Minibinder variants against Ubiquitin-related modifier 1 homolog

Target, Ubiquitin-related modifier 1 homolog: MPDLKIILEFSAGAELLFGNIKRRELALDGDQKWTIANLLKWMHANILTERPELFIQESTVRPGILVLINDTDWELLGELDYELQQNDNVLFISTLHGG

Starting minibinder, 88 residues: SAIARFTRQAERFVRENAGVDDVREVARRALDLLLDFLREQGLELPRPDDIFEVLVRLGESHPGNMLESIAHVAYRFGVVHVRRAESQ

Predicted complex (target, then binder):
Amino acid sequence: MPDLKIILEFSAGAELLFGNIKRRELALDGDQKWTIANLLKWMHANILTERPELFIQESTVRPGILVLINDTDWELLGELDYELQQNDNVLFISTLHGG
Amino acid sequence: SAIARFTRQAERFVRENAGVDDVREVARRALDLLLDFLREQGLELPRPDDIFEVLVRLGESHPGNMLESIAHVAYRFGVVHVRRAESQ
Repeated sequence: MPDLKIILEFSAGAELLFGNIKRRELALDGDQKWTIANLLKWMHANILTERPELFIQESTVRPGILVLINDTDWELLGELDYELQQNDNVLFISTLHGG
Repeated sequence: SAIARFTRQAERFVRENAGVDDVREVARRALDLLLDFLREQGLELPRPDDIFEVLVRLGESHPGNMLESIAHVAYRFGVVHVRRAESQ
């Protein structure tokens, strides 16, 4: 299977947790089924550079982080169970409350 | 509850702005609704310009459902922000 290509974007302070990179293109293993849950685990292990507790809590995004998949709120698409498709765009939006 | 009141405010926002075609104007109004709600809760939105541009992007990405798409995300952002503050 070809690699699963995904675009990650970060806004409103979320990028601070990922080395100030606002946009990343990923090539994920195409022989694996990828859900948002699996993507979050991969991100935690591979690209989350600072303060992981500000991004992930209890195997999901921390409260206060919004997730948009192709500009649609993931709440409408199955959240952790959404299965990623080729060239999906996943945007994480966070506010870091002072300090 | 504050969230129940905000839910009604968001529903009213959609009704009152029906027929508005200007994506940036709707996004500005939705941001103002969000900022007013957060201020009532003693909270601040540290990056309002970033949120504004996300709302504009949503309206542009959903031309047949611009108002509802913008209002939904502004509403969700207010809810998750308040719940984050309550958990701290």

The site centered on a hydrophobic patch of the target's β-sheet, including L66 and I93, bordered by loops carrying A12, R62 to G64, and T95. Around it lay the acidic target residues E9, E15, D71, D73 and E75. The binder faced this surface with helices 3 and 4 and their neighboring loops. All structures and effects on binding described here came from computational prediction, and none was measured in the laboratory.

Each step applied one or more swaps to the baseline, the best-ranked binder up to that point. Swaps always refer to binder residues.

Step 1. D50T changed an aspartate in helix 3 that rested against target A12, hydrogen-bonded to its backbone and lay near the like-charged E15. The variant ranked lower and was dropped. T50 still touched A12 but made no hydrogen bond, suggesting that the short, branched side chain was poorly placed to reach the backbone.

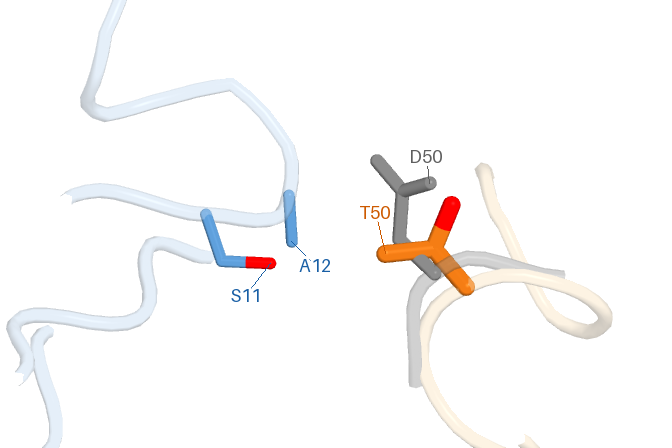
D50T beside target S11 and A12, with the old side chain in gray, the new one in orange and target residues in blue. Dashes in these pictures mark polar contacts in a single prediction; the description keeps to bonds found in a majority of the models.

Step 2. D50E lengthened the same aspartate next to target A12 and E15 while keeping its charge. Predicted binding was essentially unchanged, and the baseline kept D50. E50 lost the packing against A12 but retained the backbone hydrogen bond. Taken with D50T, this suggested that the bond mattered more than the packing here.

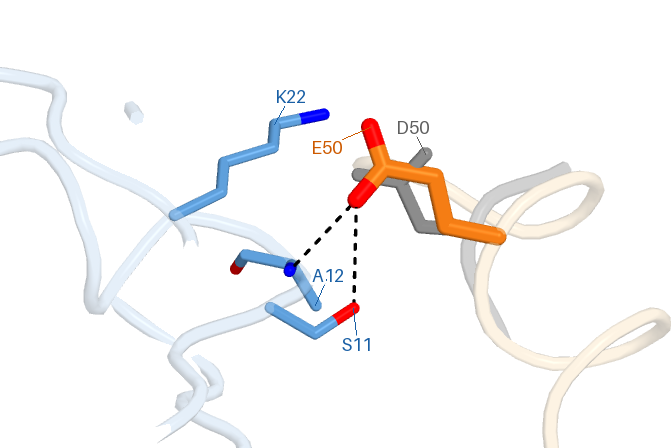
D50E with target S11, A12 and K22.

Step 3. V80F put an aromatic ring in helix 4, where valine had sat against target G64 and L66. The swap was computed to be unfavorable, so V80 stayed. F80 reached the same residues, while binder R84 lost contact with G64. The ring may have been too bulky for a spot so close to the target backbone.

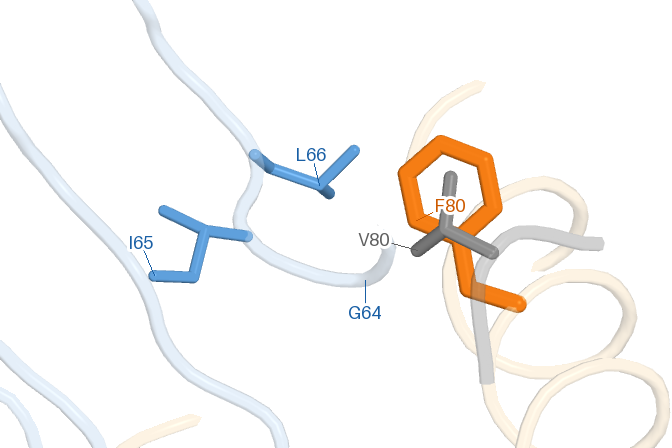
V80F with target G64, I65 and L66.

Step 4. R84W replaced an arginine near the end of helix 4 that touched target P63, G64 and T95, hydrogen-bonded to the T95 backbone and lay close to the positively charged R62. Predicted binding improved, and the variant became the baseline. W84 lay against R62 and P63, and binder V54 gained contact with target L91. Trading charge repulsion for a broad ring against proline and arginine probably outweighed the lost hydrogen bond.

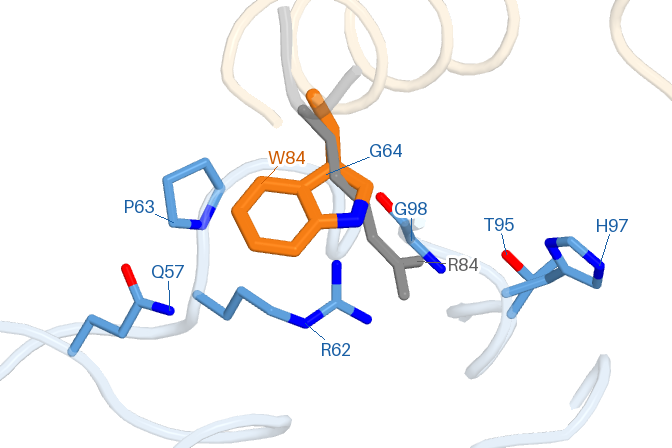
R84W among target residues including R62, P63, G64 and T95.

Step 5. R47D, V54I and R57L were made together. Loop residue R47 had touched target A12 and G13 and formed a salt bridge with E15. In helix 3, V54 had covered target L91 and I93, while R57 had paired with E9 and D71 and hydrogen-bonded to N89. The variant ranked far lower and was discarded. It could not be placed reliably on the target, so its contacts were unknown. Losing both arginines opposite an acidic surface was a plausible cause, though no swap was isolated.

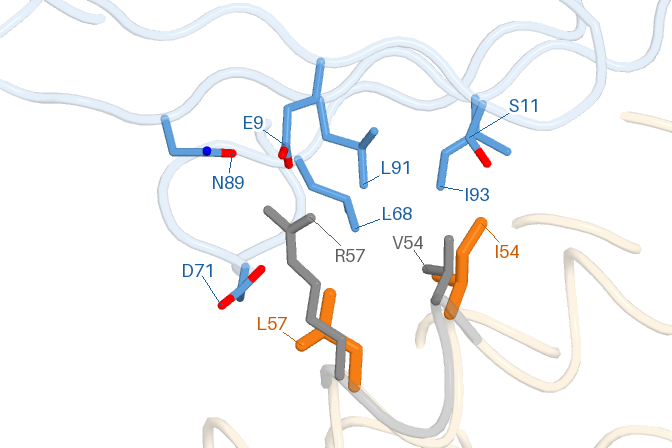
V54I and R57L with target residues including E9, D71, N89, L91 and I93.

Step 6. R57Y changed only the arginine that linked target E9, D71 and N89. Predicted binding was greatly reduced, and R57 was retained. Y57 touched and hydrogen-bonded to D71, but the salt bridges and the N89 bond were gone. Binder D50 and S61 also lost their hydrogen bonds, and V54 lost target L91. A neutral ring apparently could not replace a positive charge between two carboxylates.

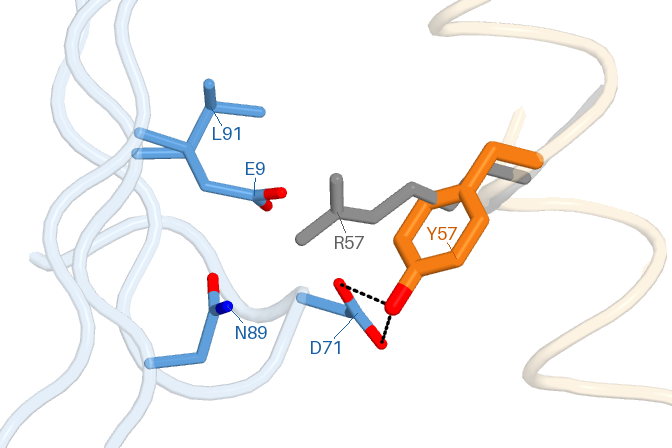
R57Y with target E9, D71, N89 and L91.

Step 7. L58D, R76K and H81M spanned both interface helices. L58 had leaned on target D71, and H81 had only grazed T95 and H97. R76 had packed against target L66 and E75 and formed salt bridges with D73 and E75. The set was computed to be strongly unfavorable and was not kept. D58 scarcely reached D71, K76 kept both salt bridges and the L66 contact, and M81 settled against T95. Placing a carboxylate near D71 may have been costly, but the other swaps could also have contributed.

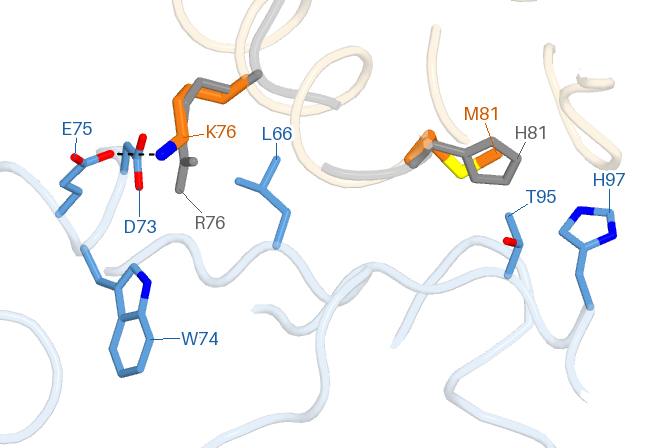
R76K and H81M with target residues including L66, D73, E75 and T95.

Step 8. R57Q substituted a neutral amide for the arginine that engaged target E9, D71 and N89. This variant ranked far below the baseline, which stayed in place. Q57 touched and hydrogen-bonded to D71 alone. Elsewhere, binder W84 gained target H97, and binder R47 came near the like-charged target K22. As with tyrosine, a hydrogen bond seemed a poor substitute for arginine's charge and reach.

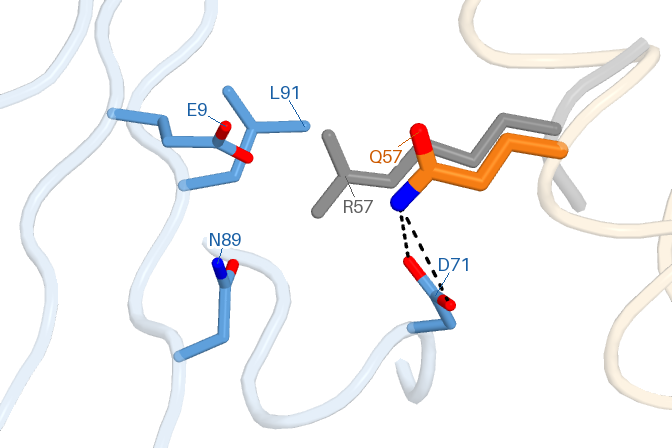
R57Q with target E9, D71, N89 and L91.

Step 9. R76F exchanged the helix 4 arginine that lay across target L66 and paired with D73 and E75. Predicted binding was reduced, and the swap was dropped. F76 kept only the L66 contact. The position therefore appeared to need a partner for the acidic side chains as well as nonpolar surface for the leucine.

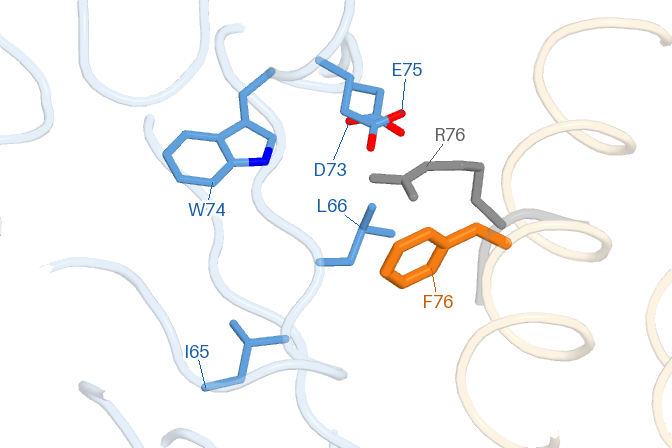
R76F with target residues including L66, D73 and E75.

Step 10. H72S, R76N and W84V shortened three side chains on helix 4. H72 had touched and hydrogen-bonded to target D73, R76 had engaged L66, D73 and E75, and W84 had rested on R62 and P63. Together they were computed to be highly unfavorable, and none was carried forward. S72 had no stable contact, N76 only hydrogen-bonded to D73, and V84 touched target P63 and L96. Binder H81 gained a bond to the target T95 backbone, while V54 lost L91. The missing salt bridges probably contributed, as step 9 suggested.

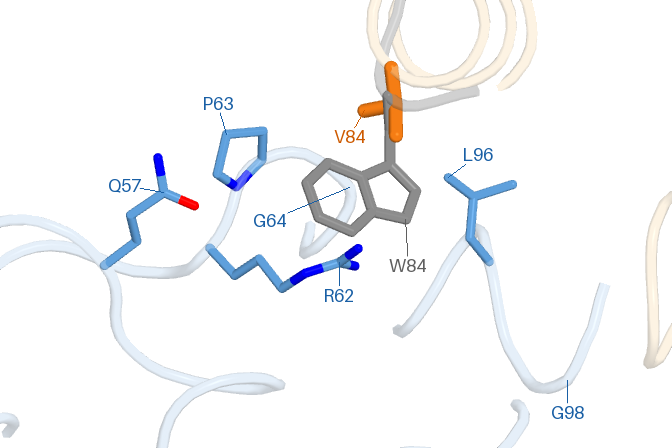
W84V with target residues including R62, P63 and L96.

Step 11. S61R replaced a helix 3 serine that touched target D71 and hydrogen-bonded to it. The design ranked lower, so S61 remained. R61 formed a salt bridge with D71, while binder R76 lost its packing against target E75. These contacts did not clearly explain the result. Since binder R57 already paired with D71, another arginine may have added crowding for little gain.

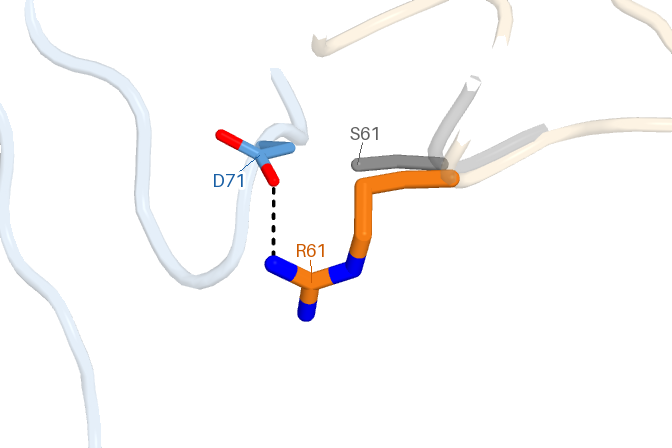
S61R beside target D71.

Step 12. L58V trimmed the helix 3 leucine that rested against target D71. The swap was computed to be favorable and entered the baseline. V58 only brushed target L68 and D71, but binder H62 gained a hydrogen bond to target T72. The benefit may have been indirect, with a smaller nonpolar side chain letting its neighbors settle against this target loop.

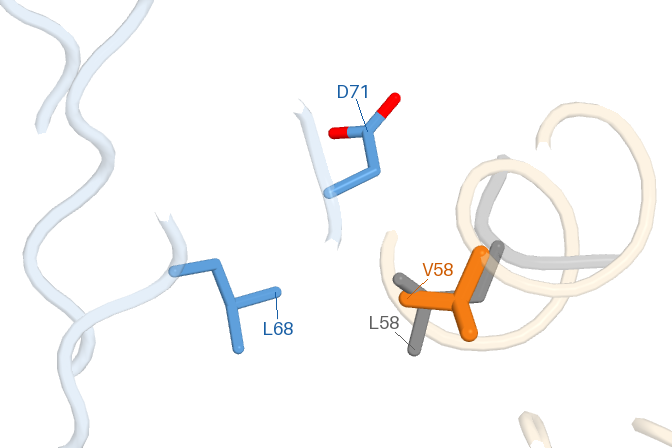
L58V with target L68 and D71.

Step 13. V58H introduced a polar ring where valine had lightly touched target L68 and D71. Predicted binding was sharply reduced, and V58 stayed. H58 pressed against D71 and hydrogen-bonded to its backbone, but binder V54 lost target L91, R57 lost its packing on D71, and H62 lost its bond to T72. The larger residue seemed to gain its contacts at its neighbors' expense.

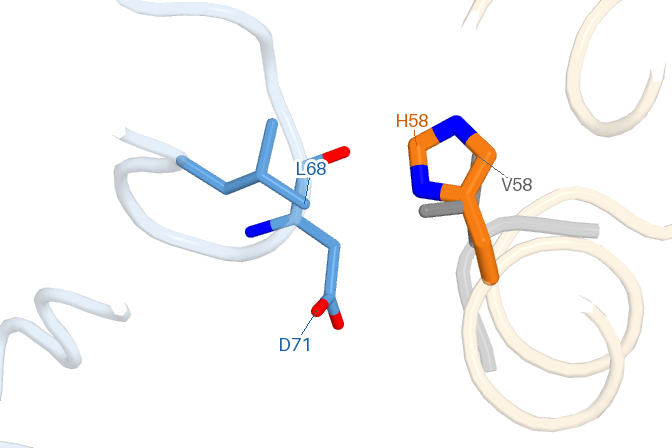
V58H with target L68 and D71.

Step 14. L43S, R47Y and F77L changed two loop positions and one in helix 4. L43 had made no lasting target contact, R47 had touched target A12 and paired with E15, and F77 had covered L66, I93 and T95. The combination ranked higher and became the baseline. S43 remained off the interface, Y47 lay against target A12 and G13 without the salt bridge, and L77 kept the phenylalanine's partners. Binder L45, P46 and H72 gained target T95, L96 and L76, respectively, while W84 lost R62. A closer overall fit was a possible reason, but no single swap could be credited.

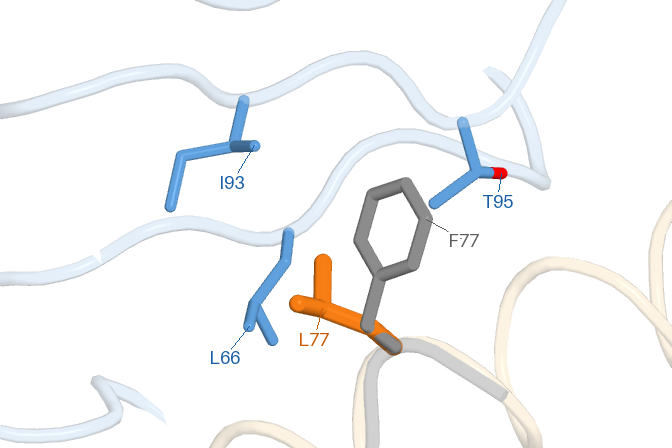
F77L with target L66, I93 and T95.

Step 15. F13L, P46E and H81A were combined. F13 in helix 1 had no steady target partner, loop residue P46 had touched target L96 and H97, and H81 had rested on T95 and bonded to its backbone. Predicted binding was about the same, leaving the baseline as it was. L13 stayed off the target, E46 touched H97 and bonded to the target G98 backbone, and A81 still met T95. Binder W84 gained target R62 and G64, while V80 lost L66. Gains and losses may have canceled.

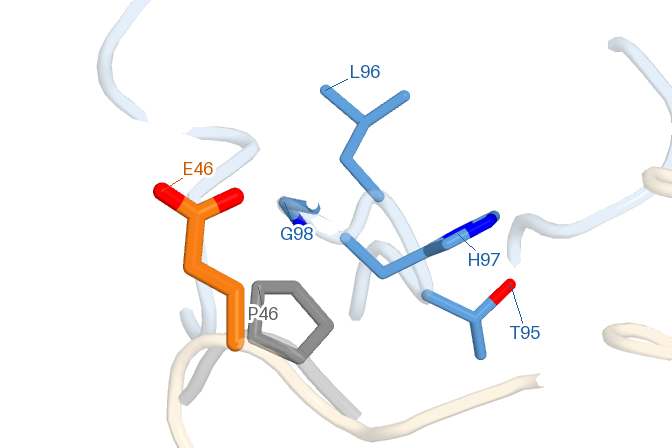
P46E with target T95, L96, H97 and G98.

Step 16. H72Y enlarged the helix 4 ring that touched target D73 and L76 and hydrogen-bonded to D73. The swap was computed to be neutral and was not adopted. Y72 kept the packing and bonded to target E75 instead. Either polar ring seemed able to cover L76 while reaching a nearby carboxylate.

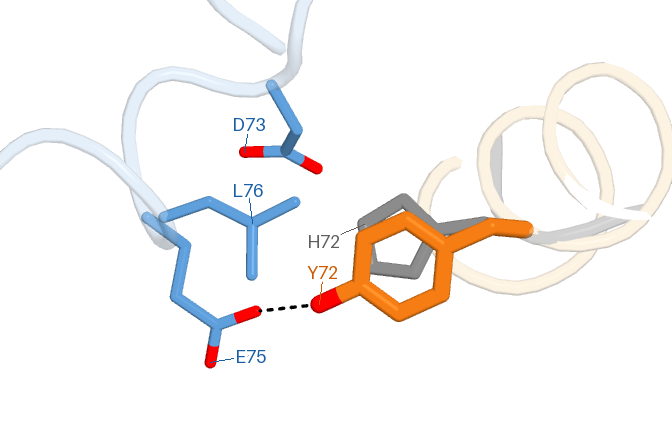
H72Y with target D73, E75 and L76.

Step 17. H62K altered the loop residue that sat against target D71 and hydrogen-bonded to T72. The variant ranked about level with the baseline, which kept H62. K62 preserved both interactions and added a bond to the target N70 backbone, while binder D50 lost its bond to target A12. The changes may have offset each other, and the A12 bond was apparently not indispensable.

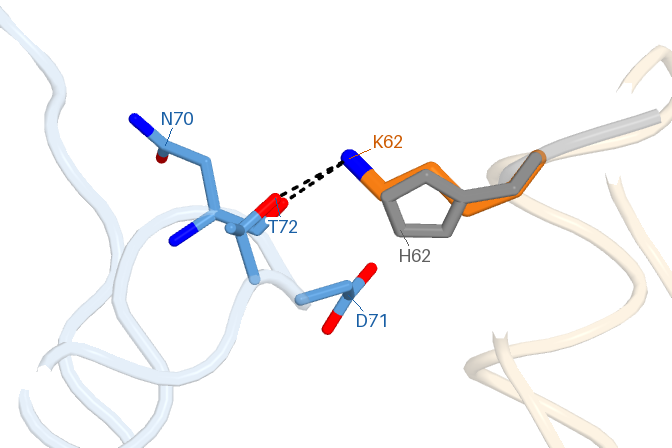
H62K with target N70, D71 and T72.

Step 18. D50E, R76K and L77K were applied together. D50 had bonded to the target A12 backbone, R76 had engaged target L66, D73 and E75, and L77 had covered L66, I93 and T95. Predicted binding was severely reduced, and the set was discarded. No dependable bound arrangement emerged. D50E alone had been neutral in an earlier baseline, so suspicion fell on burying K77's charge against the hydrophobic patch, although R76K was never tested separately.

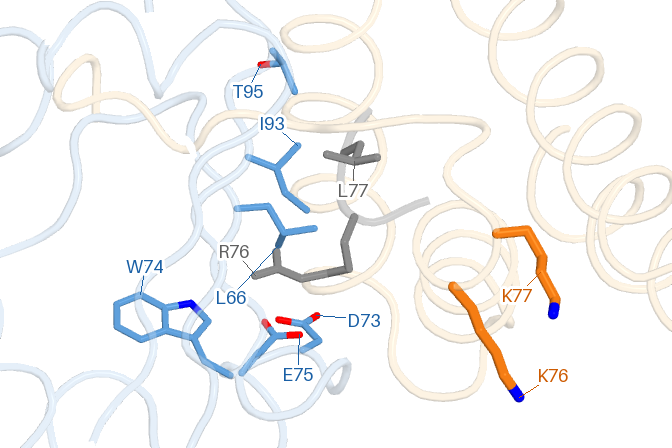
R76K and L77K, with the variant laid onto the earlier design's pose, near target residues including L66, D73, E75 and I93.

Step 19. L45E placed a carboxylate at a loop position where leucine had touched target T95. Predicted binding was effectively unchanged, and L45 was kept. E45 only grazed target A12. Binder D50 gained a salt bridge with target K22, and W84 gained R62 and G64, whereas P46 lost L96 and H97, and H72 lost L76. The edge of the interface appeared able to trade one set of contacts for another.

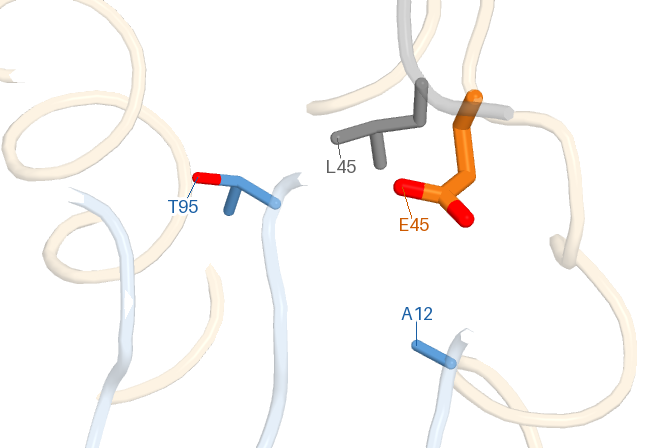
L45E with target A12 and T95.

The best design overall was the baseline from step 14, carrying L43S, R47Y, L58V, F77L and R84W. It ranked far higher than the start, and its interface was predicted with confidence.

Final sequence: SAIARFTRQAERFVRENAGVDDVREVARRALDLLLDFLREQGSELPYPDDIFEVLVRVGESHPGNMLESIAHVAYRLGVVHVRWAESQ

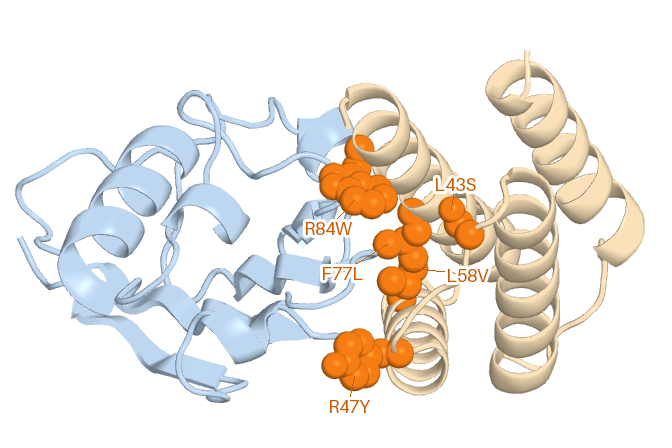
The whole final complex, with the target in pale blue, the binder in pale orange and side chains that differ from the start as orange spheres.

The predictions favored a hydrophobic center flanked by well-placed positive charges. Binder V54, L77 and V80 covered target L91, I93, L66 and G64. Binder R57 paired with target E9 and D71, and R76 with D73 and E75 while lying across L66. Neutral replacements at either arginine ranked lower, by a wide margin at position 57. Near target D71, compact residues were preferred: valine at binder position 58 and a hydrogen-bonding serine at 61.

At the rim, the predictions favored tryptophan over arginine at binder position 84, beside target R62 and P63, and aspartate or glutamate over threonine at 50, beside target A12. Binder Y47 covered target A12 and G13, though its benefit, like that of S43 and L77, was seen only in combination. Binder positions 45, 62 and 72 each tolerated a substitute, as did 46 and 81 when changed together with 13.

The predictions argued against removing the charge at binder positions 57 or 76, adding bulk at 58, 61 or 80, and, less certainly, placing an acid at 58 or a lysine at 77. An added hydrogen bond or salt bridge did not by itself improve predicted binding, and variants that gained one at 58 or 61 lost neighboring contacts and ranked lower.